# Nanobody mutations against a FeoA domain protein

The target is a FeoA domain protein from Lachnospiraceae.

Target sequence: MAYVPLCQLREGQYGIIRSITCSKEEKPYKQAILQRFLDLGFCEETPIQCINTGIFHNPHAYKIRGSVLAIRNEDAAFILVEPLAENCKL

Starting nanobody, numbered sequentially along the chain: QWQLVESGGGLVQAGGSLRLSCTASGFTVSTNLMGWYRQTAGNEREWVAFINTDGGTTYADSVKGRFTISRDNAKNTVYLQMNSLKPEDTAVYYCAAFDTSRRRRRGGYRIYWGQGTPVTVSS

This is the structural model for those sequences.
């Protein structure tokens, strides 16, 4: 089992969300952003796909629960995923 | 209470090596996801490496082939061996532990940080 941050998924690659981590030491703004992702359904066992890494490679676009979202790498670094093989399709 | 103490940072010339240590107390490193992050001034923390409970390791692309995360269970310590250092590796390095023993209904694992150990790589 290998965990990586969400921003490490390659373009087209799927992962399974395992955790969104937050520390009490994080700024309130950051805690609120991570909580919003939880409320949007970034919960354990949810599949997520990196759709596009863009020209500047930050943010990346992701598909989750039928929606497409852009997530800054600075926030995605705190979303833990179990990456699936790069040729795996869900 | 969970505590993490990093050591081993310092000043080193480009191309050099450093080994960072992170000693844990209050929990066992082998039963939790452990990792290293780093932070430069004015930026948020950047992921560097994970070591999983089964010993599997993952690395950021920017450090792959140069950095190695490992652990010594008898010493309850995680290491980051940093080789072929570059000026862009200059940062404060933080050890992180993810509390996998508790699952929050709507949240994830709680993360615990060490105090950080500064690394400066001169050109």
């Amino acid at each position: 089992m290998a965990y990586v941050p969400l921003c490490q998924l390659r373009e087209g690659q799927y992962g399974i969300i395992r955790s969104i981590t937050c520390s009490k030491e994080e700024k309130p703004y950051k805690q609120a952003i991570l909580q919003r992702f939880l409320d949007l359904g970034f919960c354990e066992e949810t599949p997520i796909q990196c759709i596009n890494t863009g020209i500047f490679h930050n943010p990346h676009a992701y598909k989750i629960r039928g929606s497409v979202l852009a997530i800054r790498n600075e926030d995605a670094a705190f979303i833990l995923v179990e990456p699936l093989a790069e040729n795996c399709k869900l | 209470q969970w505590q993490l103490v990093e050591s081993g940072g310092g000043l080193v010339q480009a191309g050099g090596s450093l080994r960072l240590s992170c000693t844990a107390s209050g929990f066992t490193v082998s039963t939790n996801l452990m990792g290293w992050y780093r932070q430069t001034a004015g930026n948020e923390r950047e992921w560097v490496a994970f070591i999983n409970t089964d010993g599997g390791t993952t690395y950021a692309d920017s450090v792959k082939g140069r950095f190695t995360i490992s652990r010594d269970n008898a010493k309850n310590t995680v290491y980051l061996q940093m080789n072929s250092l570059k000026p862009e590796d200059t940062a404060v390095y933080y050890c992180a532990a993810f509390d996998t023993s508790r699952r929050r209904r709507r949240g994830g694992y709680r993360i615990y940080w060490g105090q950080g150990t500064p690394v400066t790589v001169s050109s």

Every structure and outcome here is computed, and none comes from measurement.

## Phe50→Leu, Asn52→Pro, Ile111→Ser

Is predicted binding lower or higher after the binder mutations Phe50→Leu, Asn52→Pro and Ile111→Ser?

Much lower, so the starting design remains the incumbent, or best so far. Its Phe50 rests against target Tyr3, Val4, Pro5 and Leu80, its Asn52 hydrogen-bonds to the target's Tyr3 backbone, and its Ile111 covers target Thr21 through Ser23. The candidate cannot be placed reliably, perhaps because leucine and serine cover less surface and proline cannot supply that bond.

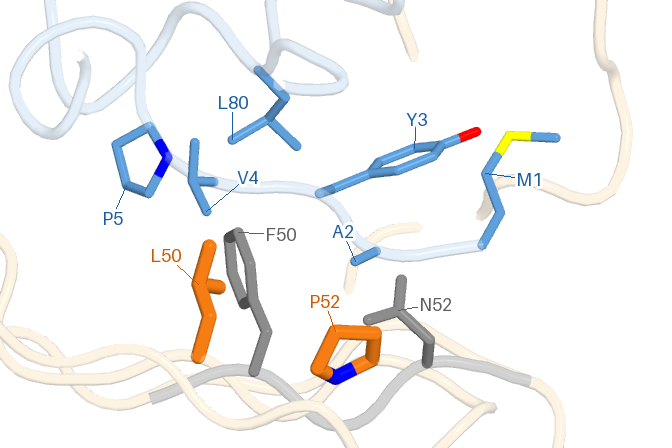
Phe50→Leu and Asn52→Pro, with old side chains gray, new ones orange, and target Met1 through Pro5 and Leu80 blue. These views use one predicted model apiece and draw its polar contacts as dashes; the discussion ignores those that don't recur across predictions.

## Asp54→Ser, Arg110→Pro

What happens to modelled binding with Asp54→Ser and Arg110→Pro?

It weakens sharply, leaving no dependable bound structure. In the incumbent, Asp54 hydrogen-bonds to the target's Met1 backbone and Arg110 lies against target Lys24. Serine may fall short of its partner, or proline may distort the CDR3 loop.

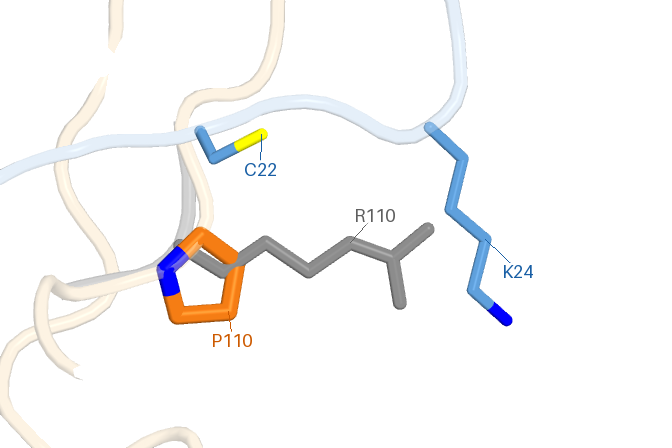
Arg110→Pro overlaid on the incumbent's pose, near target Cys22 and Lys24.

## Asp54→Gln, Thr58→Phe, Tyr109→Asn

Do Asp54→Gln, Thr58→Phe and Tyr109→Asn improve or worsen predicted binding?

They worsen it greatly. Besides altering Asp54, they put a bulky ring where Thr58 meets target Val4 and remove one that touches target Ser19 and Leu80 and hydrogen-bonds to target Tyr3. The new contacts are uncertain, and no single mutation can be blamed.

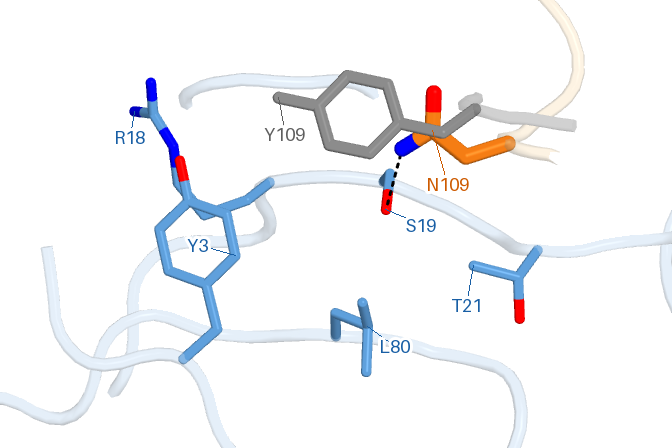
Tyr109→Asn beside target Tyr3, Ser19 and Leu80.

## Gly107→Pro, Ile111→Val

Were the binder to carry Gly107→Pro and Ile111→Val, how would it fare?

Likely worse than the incumbent. Gly107 has no lasting target contact, but proline could restrict the loop, while valine offers less surface to target Thr21 through Ser23. Without a trustworthy placement, both explanations are tentative.

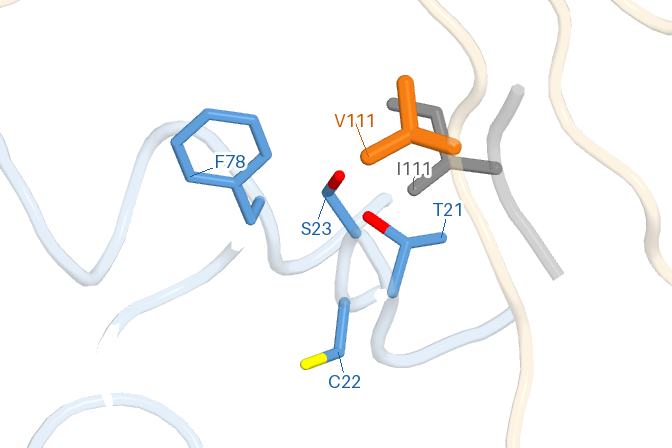
Ile111→Val near target Thr21, Cys22, Ser23 and Phe78.

## Phe50→Tyr, Asp54→Ile, Tyr59→Ser

Is computed binding lower or higher after Phe50→Tyr, Asp54→Ile and Tyr59→Ser?

Far lower, and the complex is unresolved. Tyrosine brings a hydroxyl to Phe50's largely nonpolar patch, and isoleucine cannot replace Asp54's hydrogen bond. Binder Tyr59 only grazes target Gln8, though it might support the nanobody's own structure.

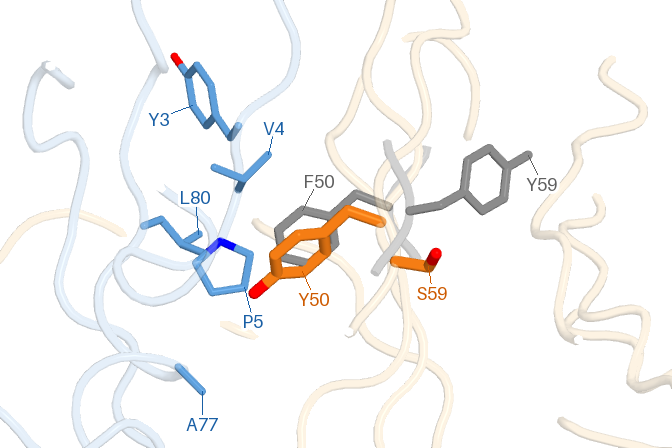
Phe50→Tyr and Tyr59→Ser with target Tyr3, Val4, Pro5 and Leu80.

## Leu33→Val

What does Leu33→Val do to predicted binding?

It becomes much weaker. Leu33, in CDR1, nestles against target Tyr3 and Leu80, whereas the valine candidate finds no convincing fit. Both side chains are hydrophobic, so this lone mutation suggests that leucine's reach and shape matter.

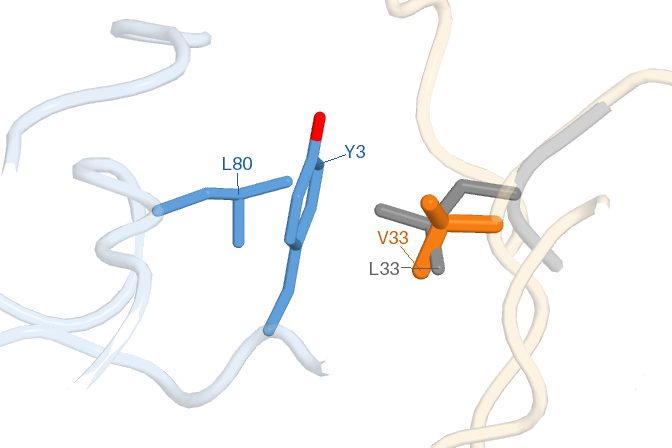
Leu33→Val beside target Tyr3 and Leu80.

## Ile111→Leu

Does Ile111→Leu improve or worsen modelled binding?

It improves it, and this candidate becomes the incumbent. The side chain keeps target Cys22 and Ser23 as neighbours but exchanges Thr21 for Phe78. Moving the branch farther from the backbone probably lets it fit against that aromatic ring.

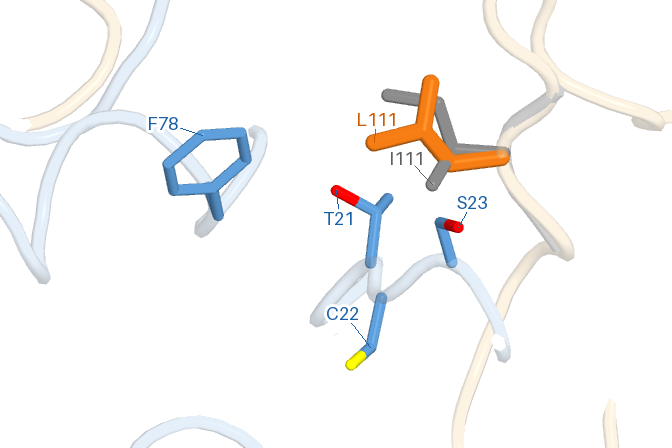
Ile111→Leu among target Thr21, Cys22, Ser23 and Phe78.

## Thr58→Asn, Gly108→Asn, Tyr109→Thr

How would a binder carrying Thr58→Asn, Gly108→Asn and Tyr109→Thr compare with the incumbent?

Likely far better, and all three are carried forward. Thr109 gives up tyrosine's contacts with target Tyr3 and Leu80, but hydrogen-bonds to target Ser19, rests on Thr21, and pairs its backbone with those of Ile20 and Cys22. Binder Gly107 also gains a backbone bond to target Ile20.

Asn108 makes only glancing contact. Asn58 stays against target Val4 without threonine's bond to the Tyr3 backbone, and binder Asp54 loses its bond to target Met1. Pairing CDR3 with the target strand plausibly outweighs these losses, though no mutation is isolated.

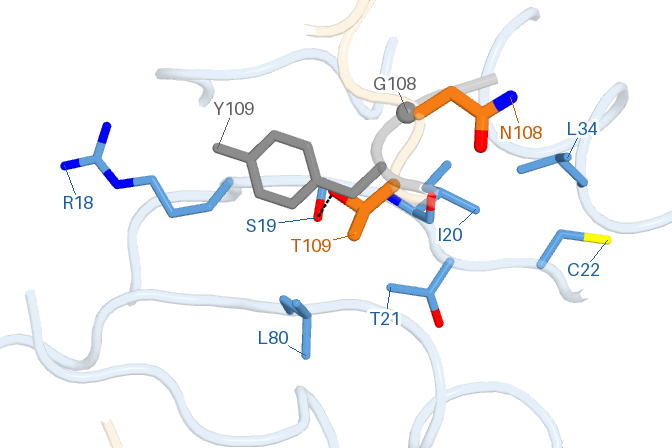
Tyr109→Thr and Gly108→Asn along target Arg18 through Cys22.

## Asn52→Phe, Gly107→Ala, Arg110→Lys

Is expected binding lower or higher with Asn52→Phe, Gly107→Ala and Arg110→Lys?

Much lower, with no clear bound arrangement. Phenylalanine cannot reproduce Asn52's hydrogen bond to target Tyr3, and alanine may disturb Gly107's pairing with target Ile20. Lysine preserves the positive charge near target Lys24.

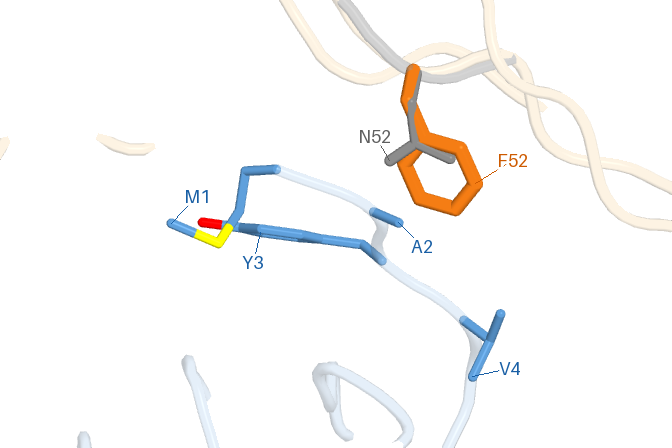
Asn52→Phe overlaid on the incumbent's pose, beside target Met1 through Val4.

## Asn32→Tyr

What happens to computed binding if we choose Asn32→Tyr?

It gets far weaker. Neither residue at this CDR1 position touches the target consistently, so the contacts do not explain the loss.

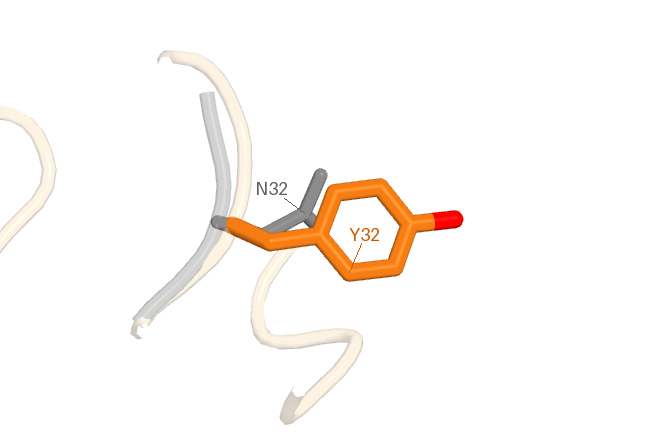
Asn32→Tyr, with no target residue close enough to draw.

## Phe50→Trp, Arg110→His

Do Phe50→Trp and Arg110→His help or harm predicted binding?

They harm it greatly. Trp50 touches the same target residues as Phe50, and His110 still lies against target Lys24, now without the like-charge pairing. These contacts show no obvious cause, though the larger ring may fit less comfortably.

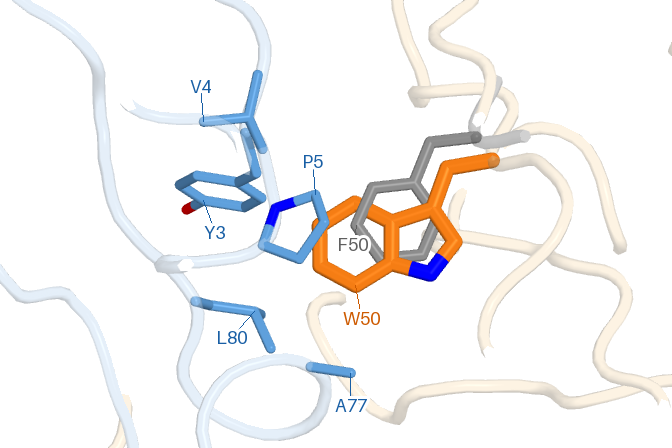
Phe50→Trp against target Tyr3, Val4, Pro5 and Leu80.

## Leu33→Lys, Asp54→Arg

Were the binder given Leu33→Lys and Asp54→Arg, how would it fare?

Likely far worse than the incumbent, and its position on the target is uncertain. Lysine could bury a charge where Leu33 meets target Tyr3 and Leu80. Arginine reverses the charge of Asp54, which now only brushes target Met1.

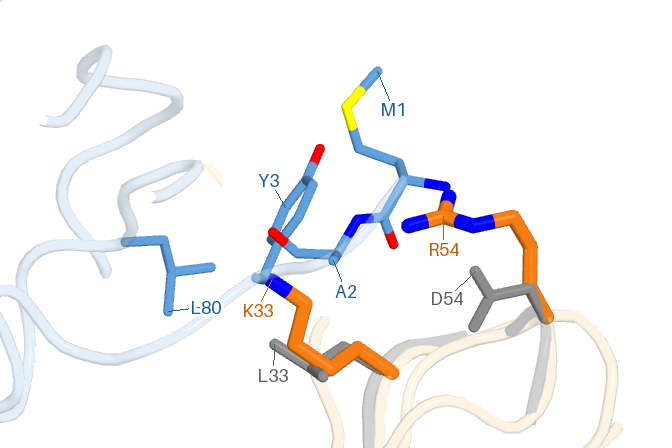
Leu33→Lys and Asp54→Arg overlaid on the incumbent's pose, with target Met1, Tyr3 and Leu80.

## Phe50→Trp, Asp54→Phe

Is modelled binding lower or higher after Phe50→Trp and Asp54→Phe?

Far lower, and no reliable complex emerges. Both candidates with Trp50 fare poorly, hinting at limited room by target Tyr3 through Pro5. Each carries another mutation, however, here a bulky ring near target Met1.

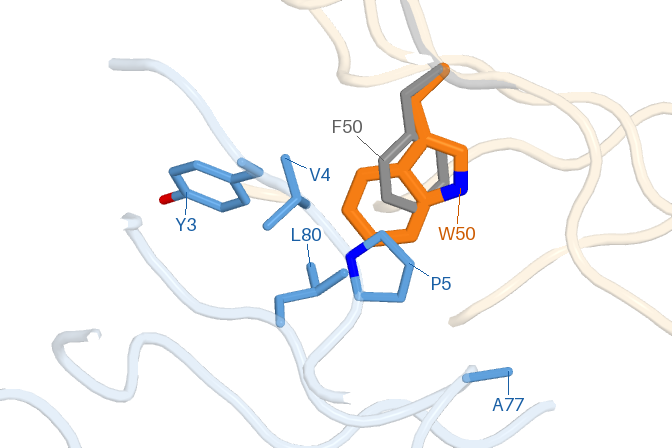
Phe50→Trp overlaid on the incumbent's pose, near target Tyr3, Val4, Pro5 and Leu80.

## Arg110→Asn

What does Arg110→Asn do to predicted binding?

Very little, so the incumbent stays. Arg110 lies against the similarly charged target Lys24, whereas Asn110 merely skims target Cys22. Relief from repulsion may offset the lost packing.

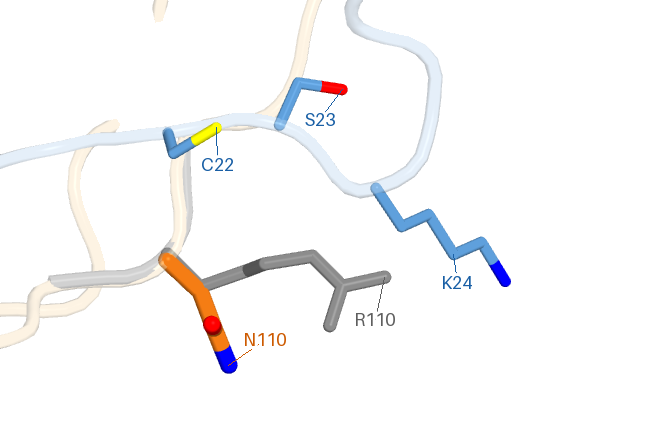
Arg110→Asn near target Cys22, Ser23 and Lys24.

## Asn52→Met, Asn58→Phe

Do Asn52→Met and Asn58→Phe improve or worsen expected binding?

They worsen it severely, leaving the new contacts unknown. Methionine is a poor substitute for Asn52's bond to the target's Tyr3 backbone, and phenylalanine may crowd target Val4, where Asn58 sits.

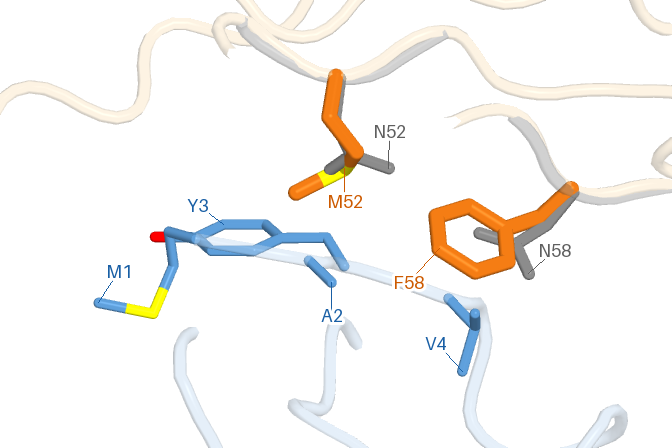
Asn52→Met and Asn58→Phe overlaid on the incumbent's pose, beside target Met1 through Val4.

## Thr109→Phe, Arg110→Phe, Leu111→Ser

How would the binder fare with Thr109→Phe, Arg110→Phe and Leu111→Ser?

Likely worse than the incumbent. Phe109 reaches target Tyr3, Arg18, Ser19 and Leu80, but Phe110 leaves target Lys24 and Ser111 loses target Phe78. The backbone pairing with target Ile20 and Cys22 also disappears. Those losses seem to outweigh gains such as a salt bridge between binder Arg45 and target Glu26.

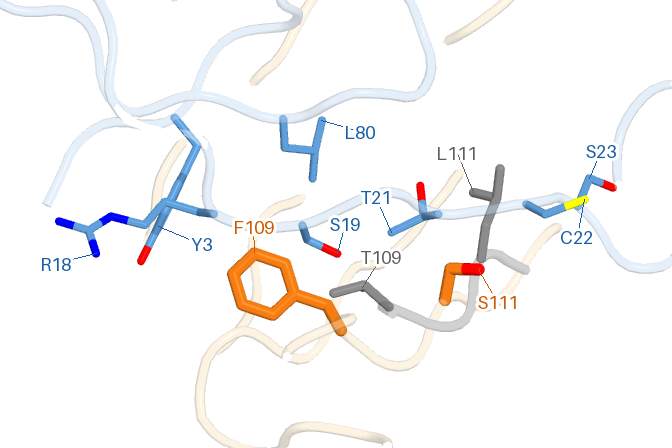
Thr109→Phe and Leu111→Ser with target Tyr3, Ser19, Cys22 and Leu80.

## Arg104→Asp, Arg110→Asn

Is predicted binding lower or higher after Arg104→Asp and Arg110→Asn?

Higher, and both join the incumbent. Asn110 removes a positive charge beside target Lys24, and binder Asn108 settles against target Ile20, although some contacts lapse, including Gly107's backbone bond. Since Arg110→Asn alone is neutral, Arg104→Asp appears to make the difference, by itself or in combination. Neither residue at 104 holds a target contact, so an effect on loop shape or overall charge is only a guess.

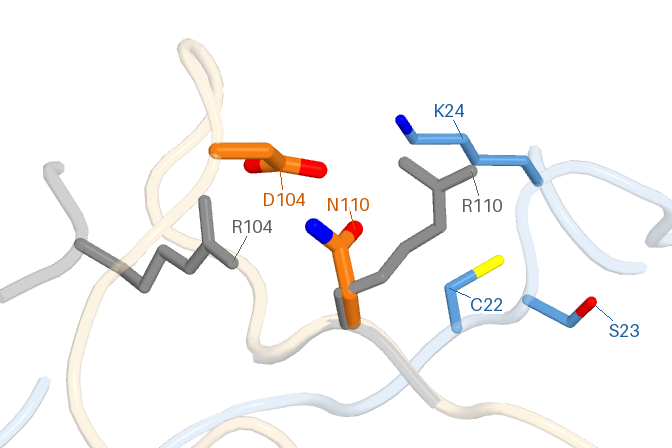
Arg110→Asn and Arg104→Asp with target Cys22, Ser23 and Lys24.

## Gly56→Ser, Asn108→Ser, Thr109→Tyr

What happens to modelled binding with Gly56→Ser, Asn108→Ser and Thr109→Tyr?

It is roughly unchanged, and the incumbent stays. Ser56 grazes target Ala2, and Ser108 releases target Ile20. Tyr109 trades backbone pairing for contact with target Cys22 through Lys24 and a hydrogen bond to target Gln31. Binder Asn110 now bonds to target Ser19, and a salt bridge from binder Arg106 to target Asp39 replaces that from binder Arg103 to target Glu44. The exchanges apparently balance.

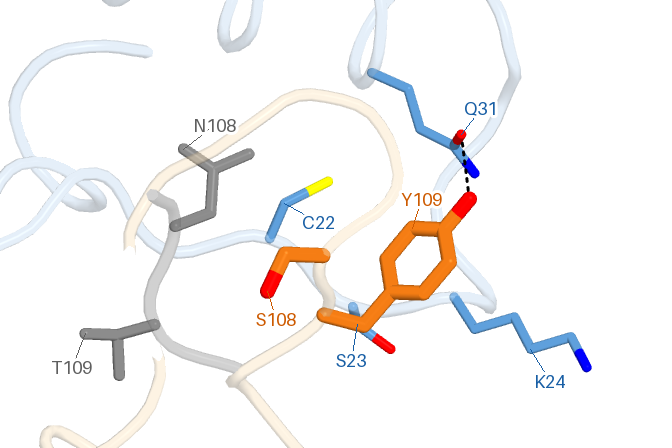
Thr109→Tyr and Asn108→Ser near target Cys22 through Lys24 and Gln31, with the incumbent overlaid on the new pose.

## The best design and what the target wants

The best design carries Thr58→Asn, Arg104→Asp, Gly108→Asn, Tyr109→Thr, Arg110→Asn and Ile111→Leu. It is predicted to bind far better than the start, through a confidently modelled interface.

Final sequence: QWQLVESGGGLVQAGGSLRLSCTASGFTVSTNLMGWYRQTAGNEREWVAFINTDGGTNYADSVKGRFTISRDNAKNTVYLQMNSLKPEDTAVYYCAAFDTSRRDRRGNTNLYWGQGTPVTVSS

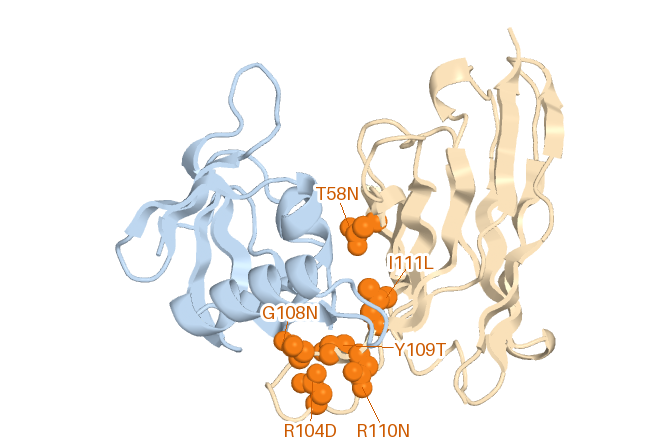
The final complex, with the target pale blue, the binder pale orange and the mutated side chains as orange spheres.

Around target Tyr3 and Leu80, the predictions favor closely fitted hydrophobic side chains, namely binder Leu33 and Phe50. Nearby they favor compact polar residues, with Asn52 bonding to the target backbone and Asn58 lying against target Val4.

Along target Ser19 through Cys22, they favor a CDR3 that pairs backbone to backbone, with Thr109 on the strand and Leu111 reaching target Phe78. Tyrosine at 109 can do about as well alongside other mutations, and position 110 needs no positive charge.

The binder's framework adds aromatic contacts from Tyr37 and Trp113 to target Phe78, and from Trp47 to target Pro5. Salt bridges join binder Glu44 to target Lys30 and Arg72, binder Asp61 to target Arg10, and binder Arg103 to target Glu44. No candidate tests these positions.

The predictions argue most directly against valine at binder position 33 and tyrosine at 32. Combined mutations also suggest avoiding charge at 33, replacements for Phe50 or Asn52, phenylalanine at 58, smaller residues at 111, and proline at 107 or 110.